Swaps in an antibody Fv against a bacterial DUF6953 family protein

The target is a DUF6953 family protein from bacteria: MTTAAVAEWMLAQVRERGMLEQEVAVYAIFRQFGAEFTYTNENGSPAIARPVLNAFKRLSGDEVVWSRADRSWRLREHYDRVGRQQE

The starting Fv, numbered sequentially along each chain: VH: EVQLVESGGGLVKPGGSLRLSCAASGFTVSEYEMHWVRQAPGKGLEWVSSIAQGGIFIYYADSVKGRFTISRDNSGNSLFLQMNSLRVEDTAVYYCARETARRTETGYDNYIDNWGQGTLVTVSS VL: QSVLTQTPSASGTPGQRVTISCSGSRSIIGNNPVYWFQQFPGAAPQLLIYRNDIRFSGVPARFSGSKSDTSASLAISGLRSEDEAHYYCAALDLSRHRYVFGGGTKVTVL

All structures and outcomes here are computed rather than measured, with each swap judged from a predicted interface.

Round 1 pairs VH Ile56Ala with VL Tyr99Ile. The isoleucine, in CDR-H2, rests against target Pro46, and the tyrosine, in CDR-L3, grazes target Arg31. The pair is predicted to be strongly deleterious and is dropped. No reliable pose emerges. Alanine may be too short to cover the proline, but the two swaps cannot be judged separately.

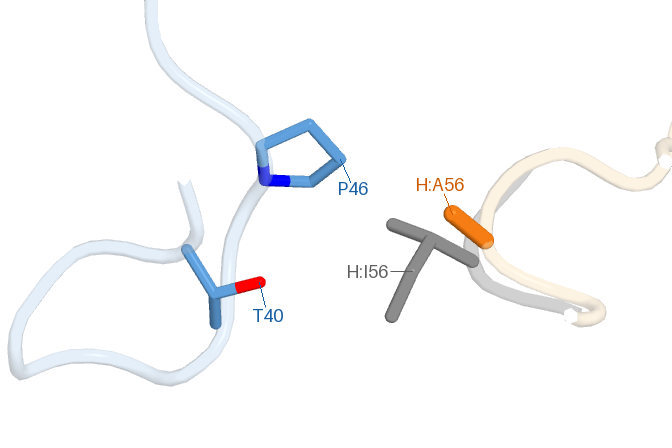
VH Ile56Ala near target Thr40 and Pro46, with the old side chain in gray, the new one in orange and target residues in blue. Only one of the repeated predictions is pictured each time, with dashes for its possible hydrogen bonds; only those that persist from model to model count as bonds in the text.

Round 2 makes one swap in CDR-H3, VH Gly107Ser, where the glycine lightly touches target Met1 and Gln32. This is predicted to be very harmful, so the parent sequence stands. The Fv can no longer be placed with confidence. Such faint contacts do not explain the result, though serine might disturb the shape of this version of the loop.

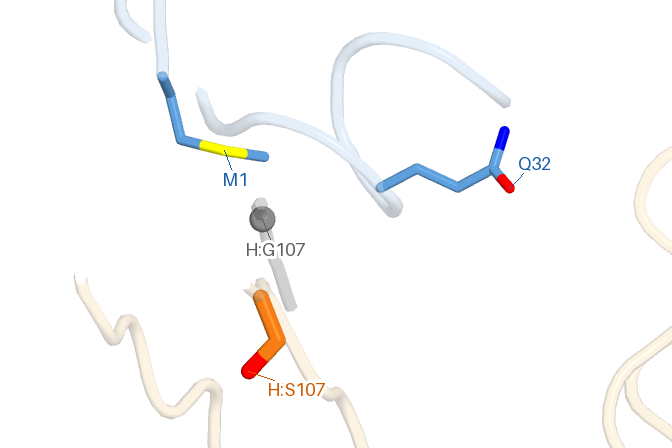
VH Gly107Ser beside target Met1 and Gln32.

Round 3 combines VH Ile56Asn, Tyr59Met and Glu99Trp. In the parent sequence, Ile56 lies on target Pro46, Tyr59 lies on target Tyr27, and Glu99 forms a salt bridge with target Arg31. The set is predicted to be severely deleterious and is discarded. With no dependable pose to inspect, a plausible reading is that it gives up both nonpolar packing and a charge partner for the arginine.

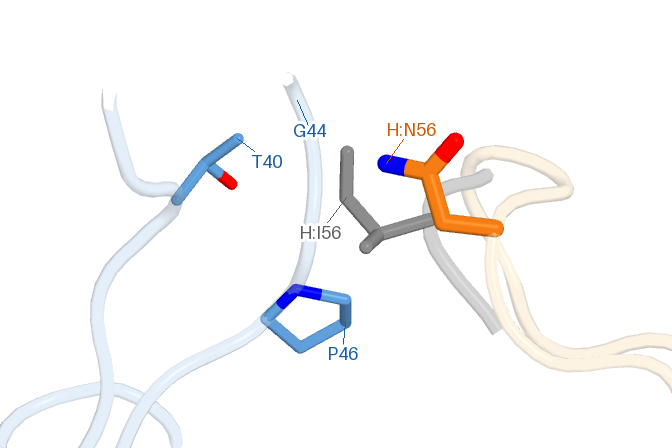
VH Ile56Asn with target Thr40, Gly44 and Pro46.

Round 4 tries VH Gln53Glu, VH Gly107Thr and VL Asn31Ser. The glutamine sits against target Phe30, the glycine skims target Met1 and Gln32, and the asparagine, in CDR-L1, meets target Arg17. Predicted to be very harmful, these swaps are not kept. The modelled complex is uncertain. A charge beside the phenyl ring or a branched residue in CDR-H3 could each be responsible.

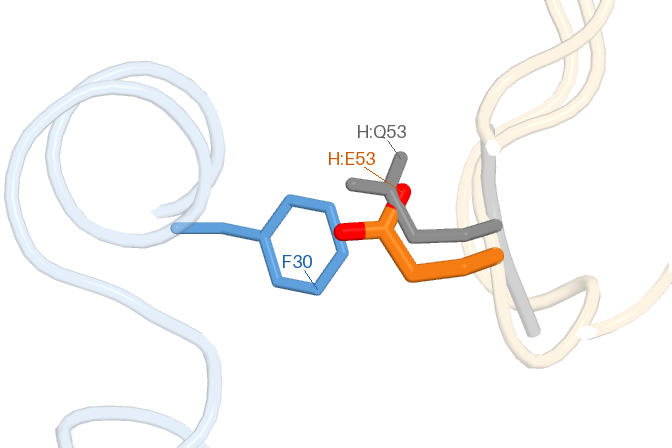
VH Gln53Glu next to target Phe30.

Round 5 repeats VH Gly107Ser, near target Met1 and Gln32, and adds VL Leu94Ile, where the leucine just reaches target Val24 and Ala28. The combination is predicted to be strongly deleterious, and the parent sequence is unchanged. Again there is no trustworthy pose. The serine alone has this effect in round 2, so little can be learned about the isoleucine.

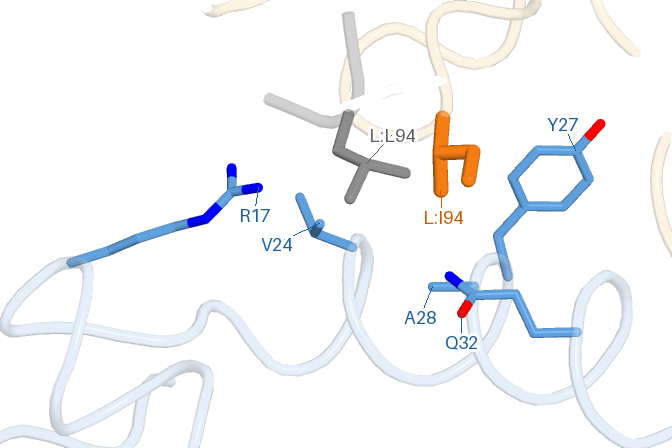
VL Leu94Ile among target Arg17, Val24, Tyr27, Ala28 and Gln32.

Round 6 introduces VH Tyr59Arg, VL Asn31Lys and VL Ser95Arg. The tyrosine packs against target Tyr27 and the asparagine against target Arg17, while the serine brushes target Val24. Together they are predicted to be highly harmful and are set aside. No clear binding mode remains. Adding positive charge near target Arg17 and Arg31 may cause repulsion, and the loss of an aromatic contact may add to the cost.

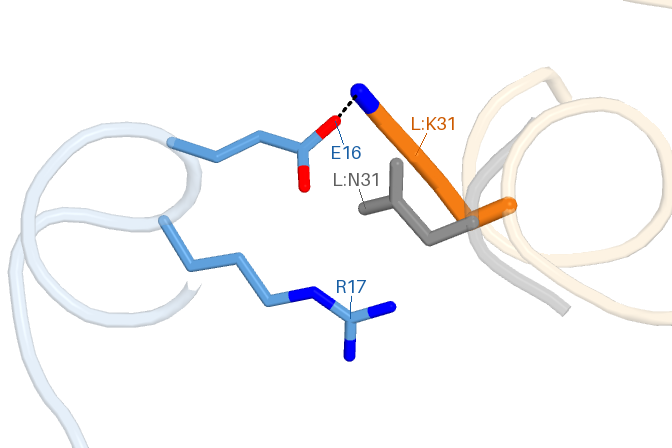
VL Asn31Lys near target Glu16 and Arg17.

Round 7 tests VH Phe57Met alone. This CDR-H2 ring nestles among target Val26, Tyr27, Phe30 and Pro46. The swap is predicted to be strongly deleterious, so phenylalanine stays. The variant has no reliable placement. Methionine is also hydrophobic, which suggests that this patch needs the broad, rigid face of a ring as well as nonpolar character.

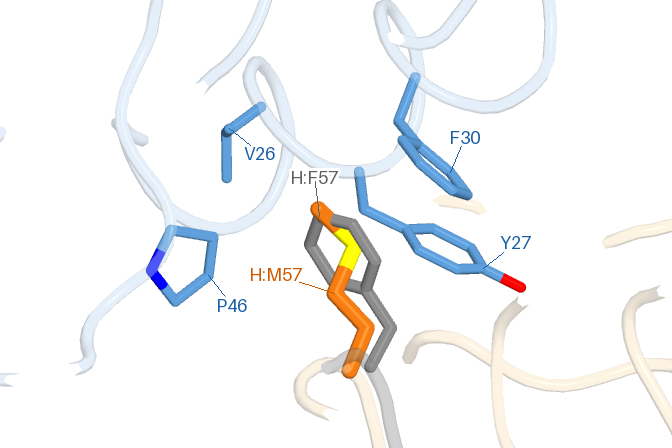
VH Phe57Met among target Val26, Tyr27, Phe30 and Pro46.

Round 8 tests VL Leu92Tyr alone. This CDR-L3 leucine lies against target Arg31. The swap is predicted to be beneficial and enters the parent sequence. The tyrosine keeps the arginine contact, packs against target Tyr27 and hydrogen bonds to it, while VH Tyr108 gains packing on target Gln32. A longer side chain with a polar tip probably helps by engaging two neighbouring residues on one face of the target helix.

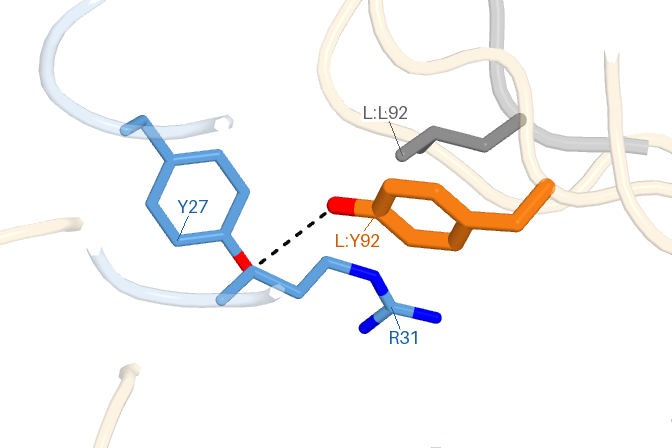
VL Leu92Tyr with target Tyr27 and Arg31.

Round 9 pairs VH Tyr108Phe with VL Tyr92Ser. VH Tyr108 covers target Gln32, Phe33 and Gly34 and shares a backbone hydrogen bond with Gln32, while VL Tyr92 spans target Tyr27 and Arg31. The pair is predicted to be harmful, and both tyrosines are retained. Phenylalanine preserves the old contacts and adds target Met1. Serine hydrogen bonds to target Arg31 but loses the packing and the bond to Tyr27, making it the likelier cause, although it is not tested alone.

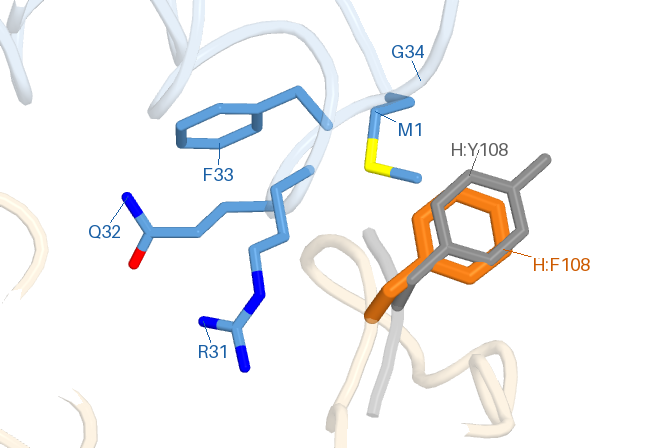
VH Tyr108Phe with target Met1, Arg31, Gln32, Phe33 and Gly34.

Round 10 makes the swap VL Ser95Asp, at a serine in marginal contact with target Val24. It is predicted to be neutral and is not carried forward. The aspartate forms a salt bridge with target Arg17. At the edge of an interface, such a pair may only repay the cost of taking water away from the charges.

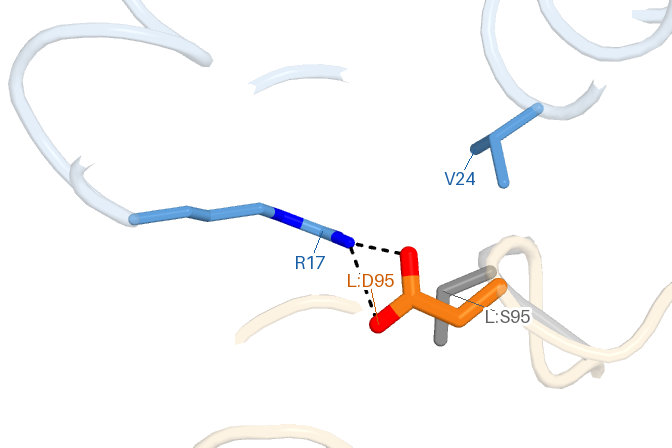
VL Ser95Asp near target Arg17 and Val24.

Round 11 turns to VH Thr106Gln, where the CDR-H3 threonine grazes target Met1 and Phe33. The swap is predicted to be harmless but brings no gain, so the parent sequence stays. Glutamine touches the same residues and target Gln32, all faintly, which suggests that neither side chain contributes much.

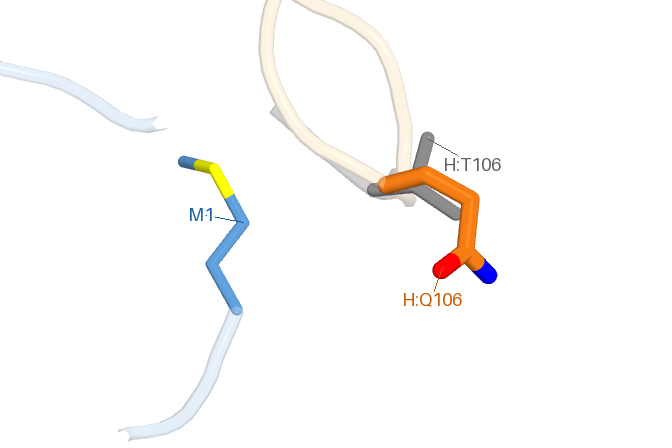
VH Thr106Gln beside target Met1.

Round 12 combines VH Gly107Asp and VL Tyr92Phe. The glycine skims target Met1, Gln32 and Phe33, and the tyrosine packs against target Tyr27 and Arg31, hydrogen bonding to the former. This variant is predicted to be severely deleterious and is dropped. Its pose is uncertain. Phenylalanine lacks the hydroxyl for that bond, but VH position 107 is already sensitive to serine, so either swap could be responsible.

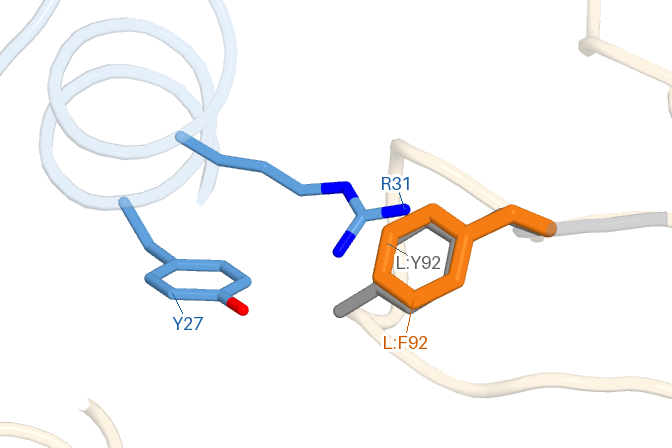
VL Tyr92Phe, laid onto the pose of the parent sequence, with target Tyr27 and Arg31.

Round 13 tries VH Arg103His with VL Leu94Phe. In the current parent sequence, the arginine lightly touches target Met1 and Glu36, and the leucine rests on target Ala28 and Gln32. The swaps are predicted to be very harmful, and neither is kept. No convincing complex forms in the model. The ring may crowd the target helix, or histidine may give up a useful attraction to the glutamate.

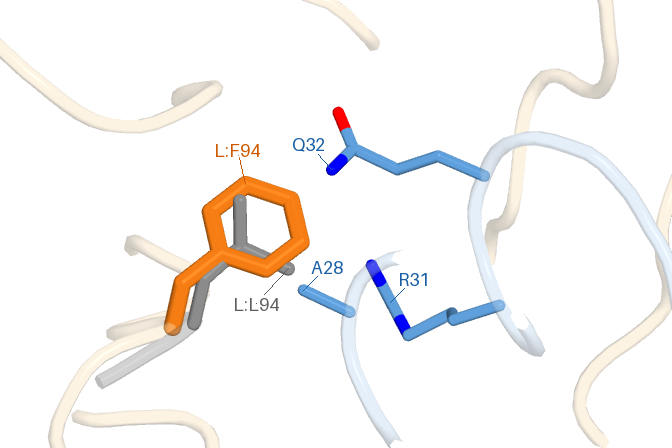
VL Leu94Phe with target Ala28, Arg31 and Gln32.

Round 14 brings in VH Gln53Lys and VL Tyr99Asn. The glutamine packs against target Phe30, and the tyrosine only just reaches target Arg31. Predicted to be deleterious, the pair is left out. Lysine hardly meets the phenylalanine, and asparagine has no consistent target contact. VL Tyr92 also loses its hydrogen bond to target Tyr27, and VH Tyr108 its packing on target Gln32, so one or both old residues may help position other parts of the interface.

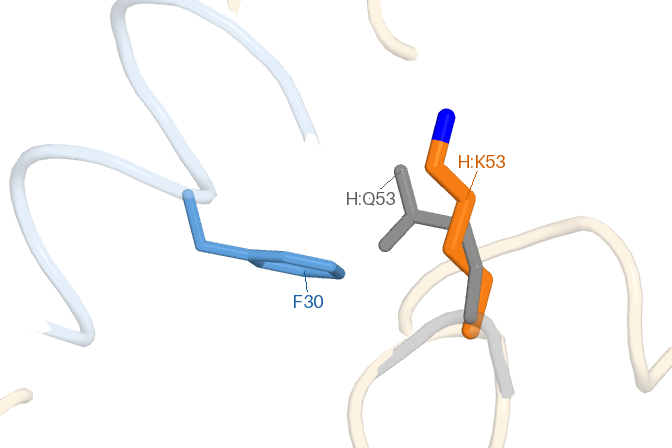
VH Gln53Lys next to target Phe30.

Round 15 pairs VL Asn31Thr with VL His97Phe. At this stage the asparagine brushes target Glu16, and the histidine, in CDR-L3, lies on target Val24 and Tyr27. The pair is predicted to be helpful, and both swaps join the parent sequence. Threonine stays as peripheral as asparagine, whereas phenylalanine packs against target Glu23 as well as Val24 and Tyr27. A larger, less polar ring plausibly suits that surface, though its share of the gain is not isolated.

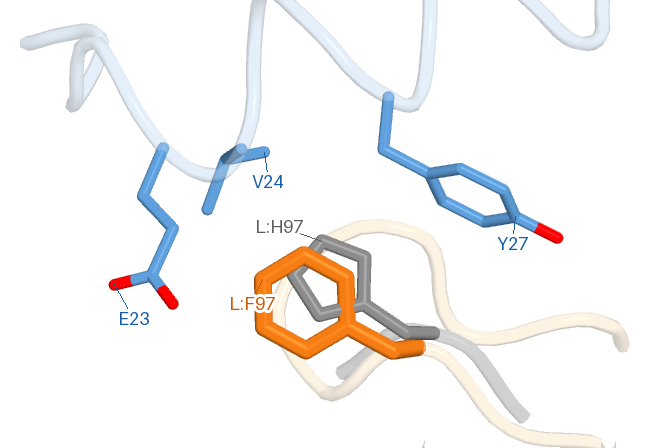
VL His97Phe with target Glu23, Val24 and Tyr27.

Round 16 alters CDR-H3 with VH Gly107Gln, Asp109Ile and Asn110His. The glycine grazes target Met1, Gln32 and Phe33, and the aspartate has no lasting target contact. The asparagine packs against target Arg31 and hydrogen bonds to its backbone. The trio is predicted to be beneficial and is carried forward. Local contacts change little: glutamine touches lightly, isoleucine makes no stable contact, and histidine keeps both interactions with the arginine. Elsewhere, VH Glu105 gains a backbone hydrogen bond with target Met1, and VH Glu33 regains a salt bridge to target Arg31 seen in the starting design. The swaps may together settle the loop into a better shape. Glycine is evidently not essential at VH position 107, at least with these neighbours.

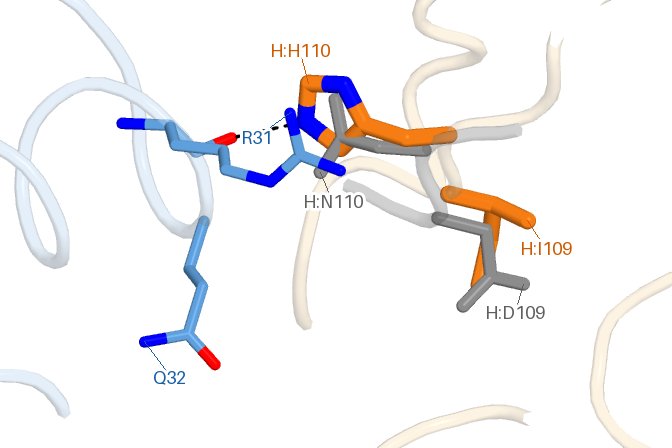
VH Asn110His and Asp109Ile near target Arg31 and Gln32.

Round 17 combines VH Ala101Ser, VL Tyr92Leu and VL Ser95Gly. The alanine has no regular target contact, the tyrosine hydrogen bonds to target Tyr27 and lies on Arg31, and the serine skims target Arg17 and Val24. The set is predicted to be harmful, so the parent sequence holds. Leucine keeps only the arginine contact, the new serine stays out of steady contact, and glycine grazes target Glu21 and Val24. VL Thr31 gains a hydrogen bond to target Arg17 and VL Leu94 packs against target Tyr27, but VH Glu105 loses its bond with target Met1. In light of round 8, removing the tyrosine is the likeliest cause.

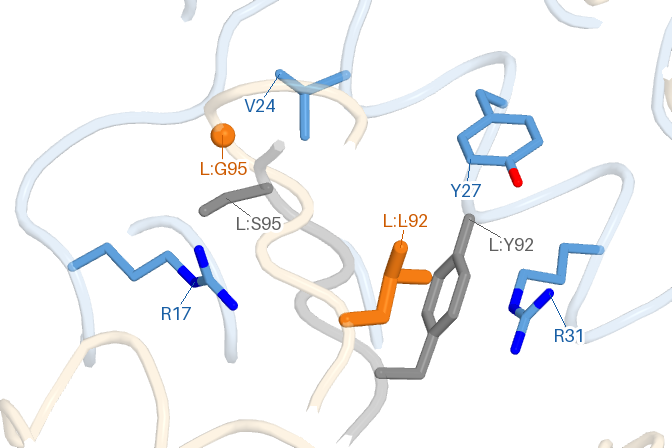
VL Tyr92Leu and Ser95Gly with target Arg17, Val24, Tyr27 and Arg31.

The best design overall comes from round 16. It carries VH Gly107Gln, Asp109Ile and Asn110His with VL Asn31Thr, Leu92Tyr and His97Phe. Together these swaps are predicted to be strongly beneficial relative to the start, and the interface is modelled with confidence.

Its sequence is: VH: EVQLVESGGGLVKPGGSLRLSCAASGFTVSEYEMHWVRQAPGKGLEWVSSIAQGGIFIYYADSVKGRFTISRDNSGNSLFLQMNSLRVEDTAVYYCARETARRTETQYIHYIDNWGQGTLVTVSS VL: QSVLTQTPSASGTPGQRVTISCSGSRSIIGTNPVYWFQQFPGAAPQLLIYRNDIRFSGVPARFSGSKSDTSASLAISGLRSEDEAHYYCAAYDLSRFRYVFGGGTKVTVL

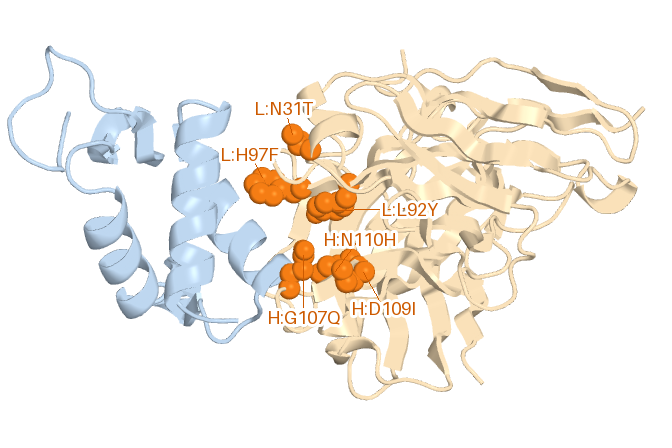
The whole final complex, with the target in pale blue, the binder in pale orange and side chains that differ from the start as orange spheres.

Against this target, the predictions favor a binder that lays aromatic side chains along the helix bearing Tyr27, Phe30 and Arg31. Target Tyr27 is surrounded by VH Phe57, VH Tyr59 and VL Phe97, with hydrogen bonds from VL Tyr92 and VH Glu33. Single swaps give the clearest support for phenylalanine at VH 57 and tyrosine at VL 92. Nearby, nonpolar VH Ile56 covers target Pro46 and uncharged VH Gln53 meets target Phe30, though both are tested only in combinations.

Target Arg31 appears best served by acidic partners at VH 33 and 99, with packing from VL Tyr92 and VH His110, which also bonds to its backbone. CDR-H3 adds backbone hydrogen bonds from VH Tyr108 to target Gln32 and from VH Glu105 to target Met1, plus a salt bridge from VH Arg103 to target Glu36. Its swaps at VH 107, 109 and 110 are supported only as a set.

The predictions disfavor methionine at VH 57, serine at VH 107 in the original loop, and variants that give up VL Tyr92. With less certainty, they also argue against added positive charge near the target's arginines and a bulky ring at VL 94. Extra peripheral contacts from VL Asp95 or VH Gln106 bring no predicted gain.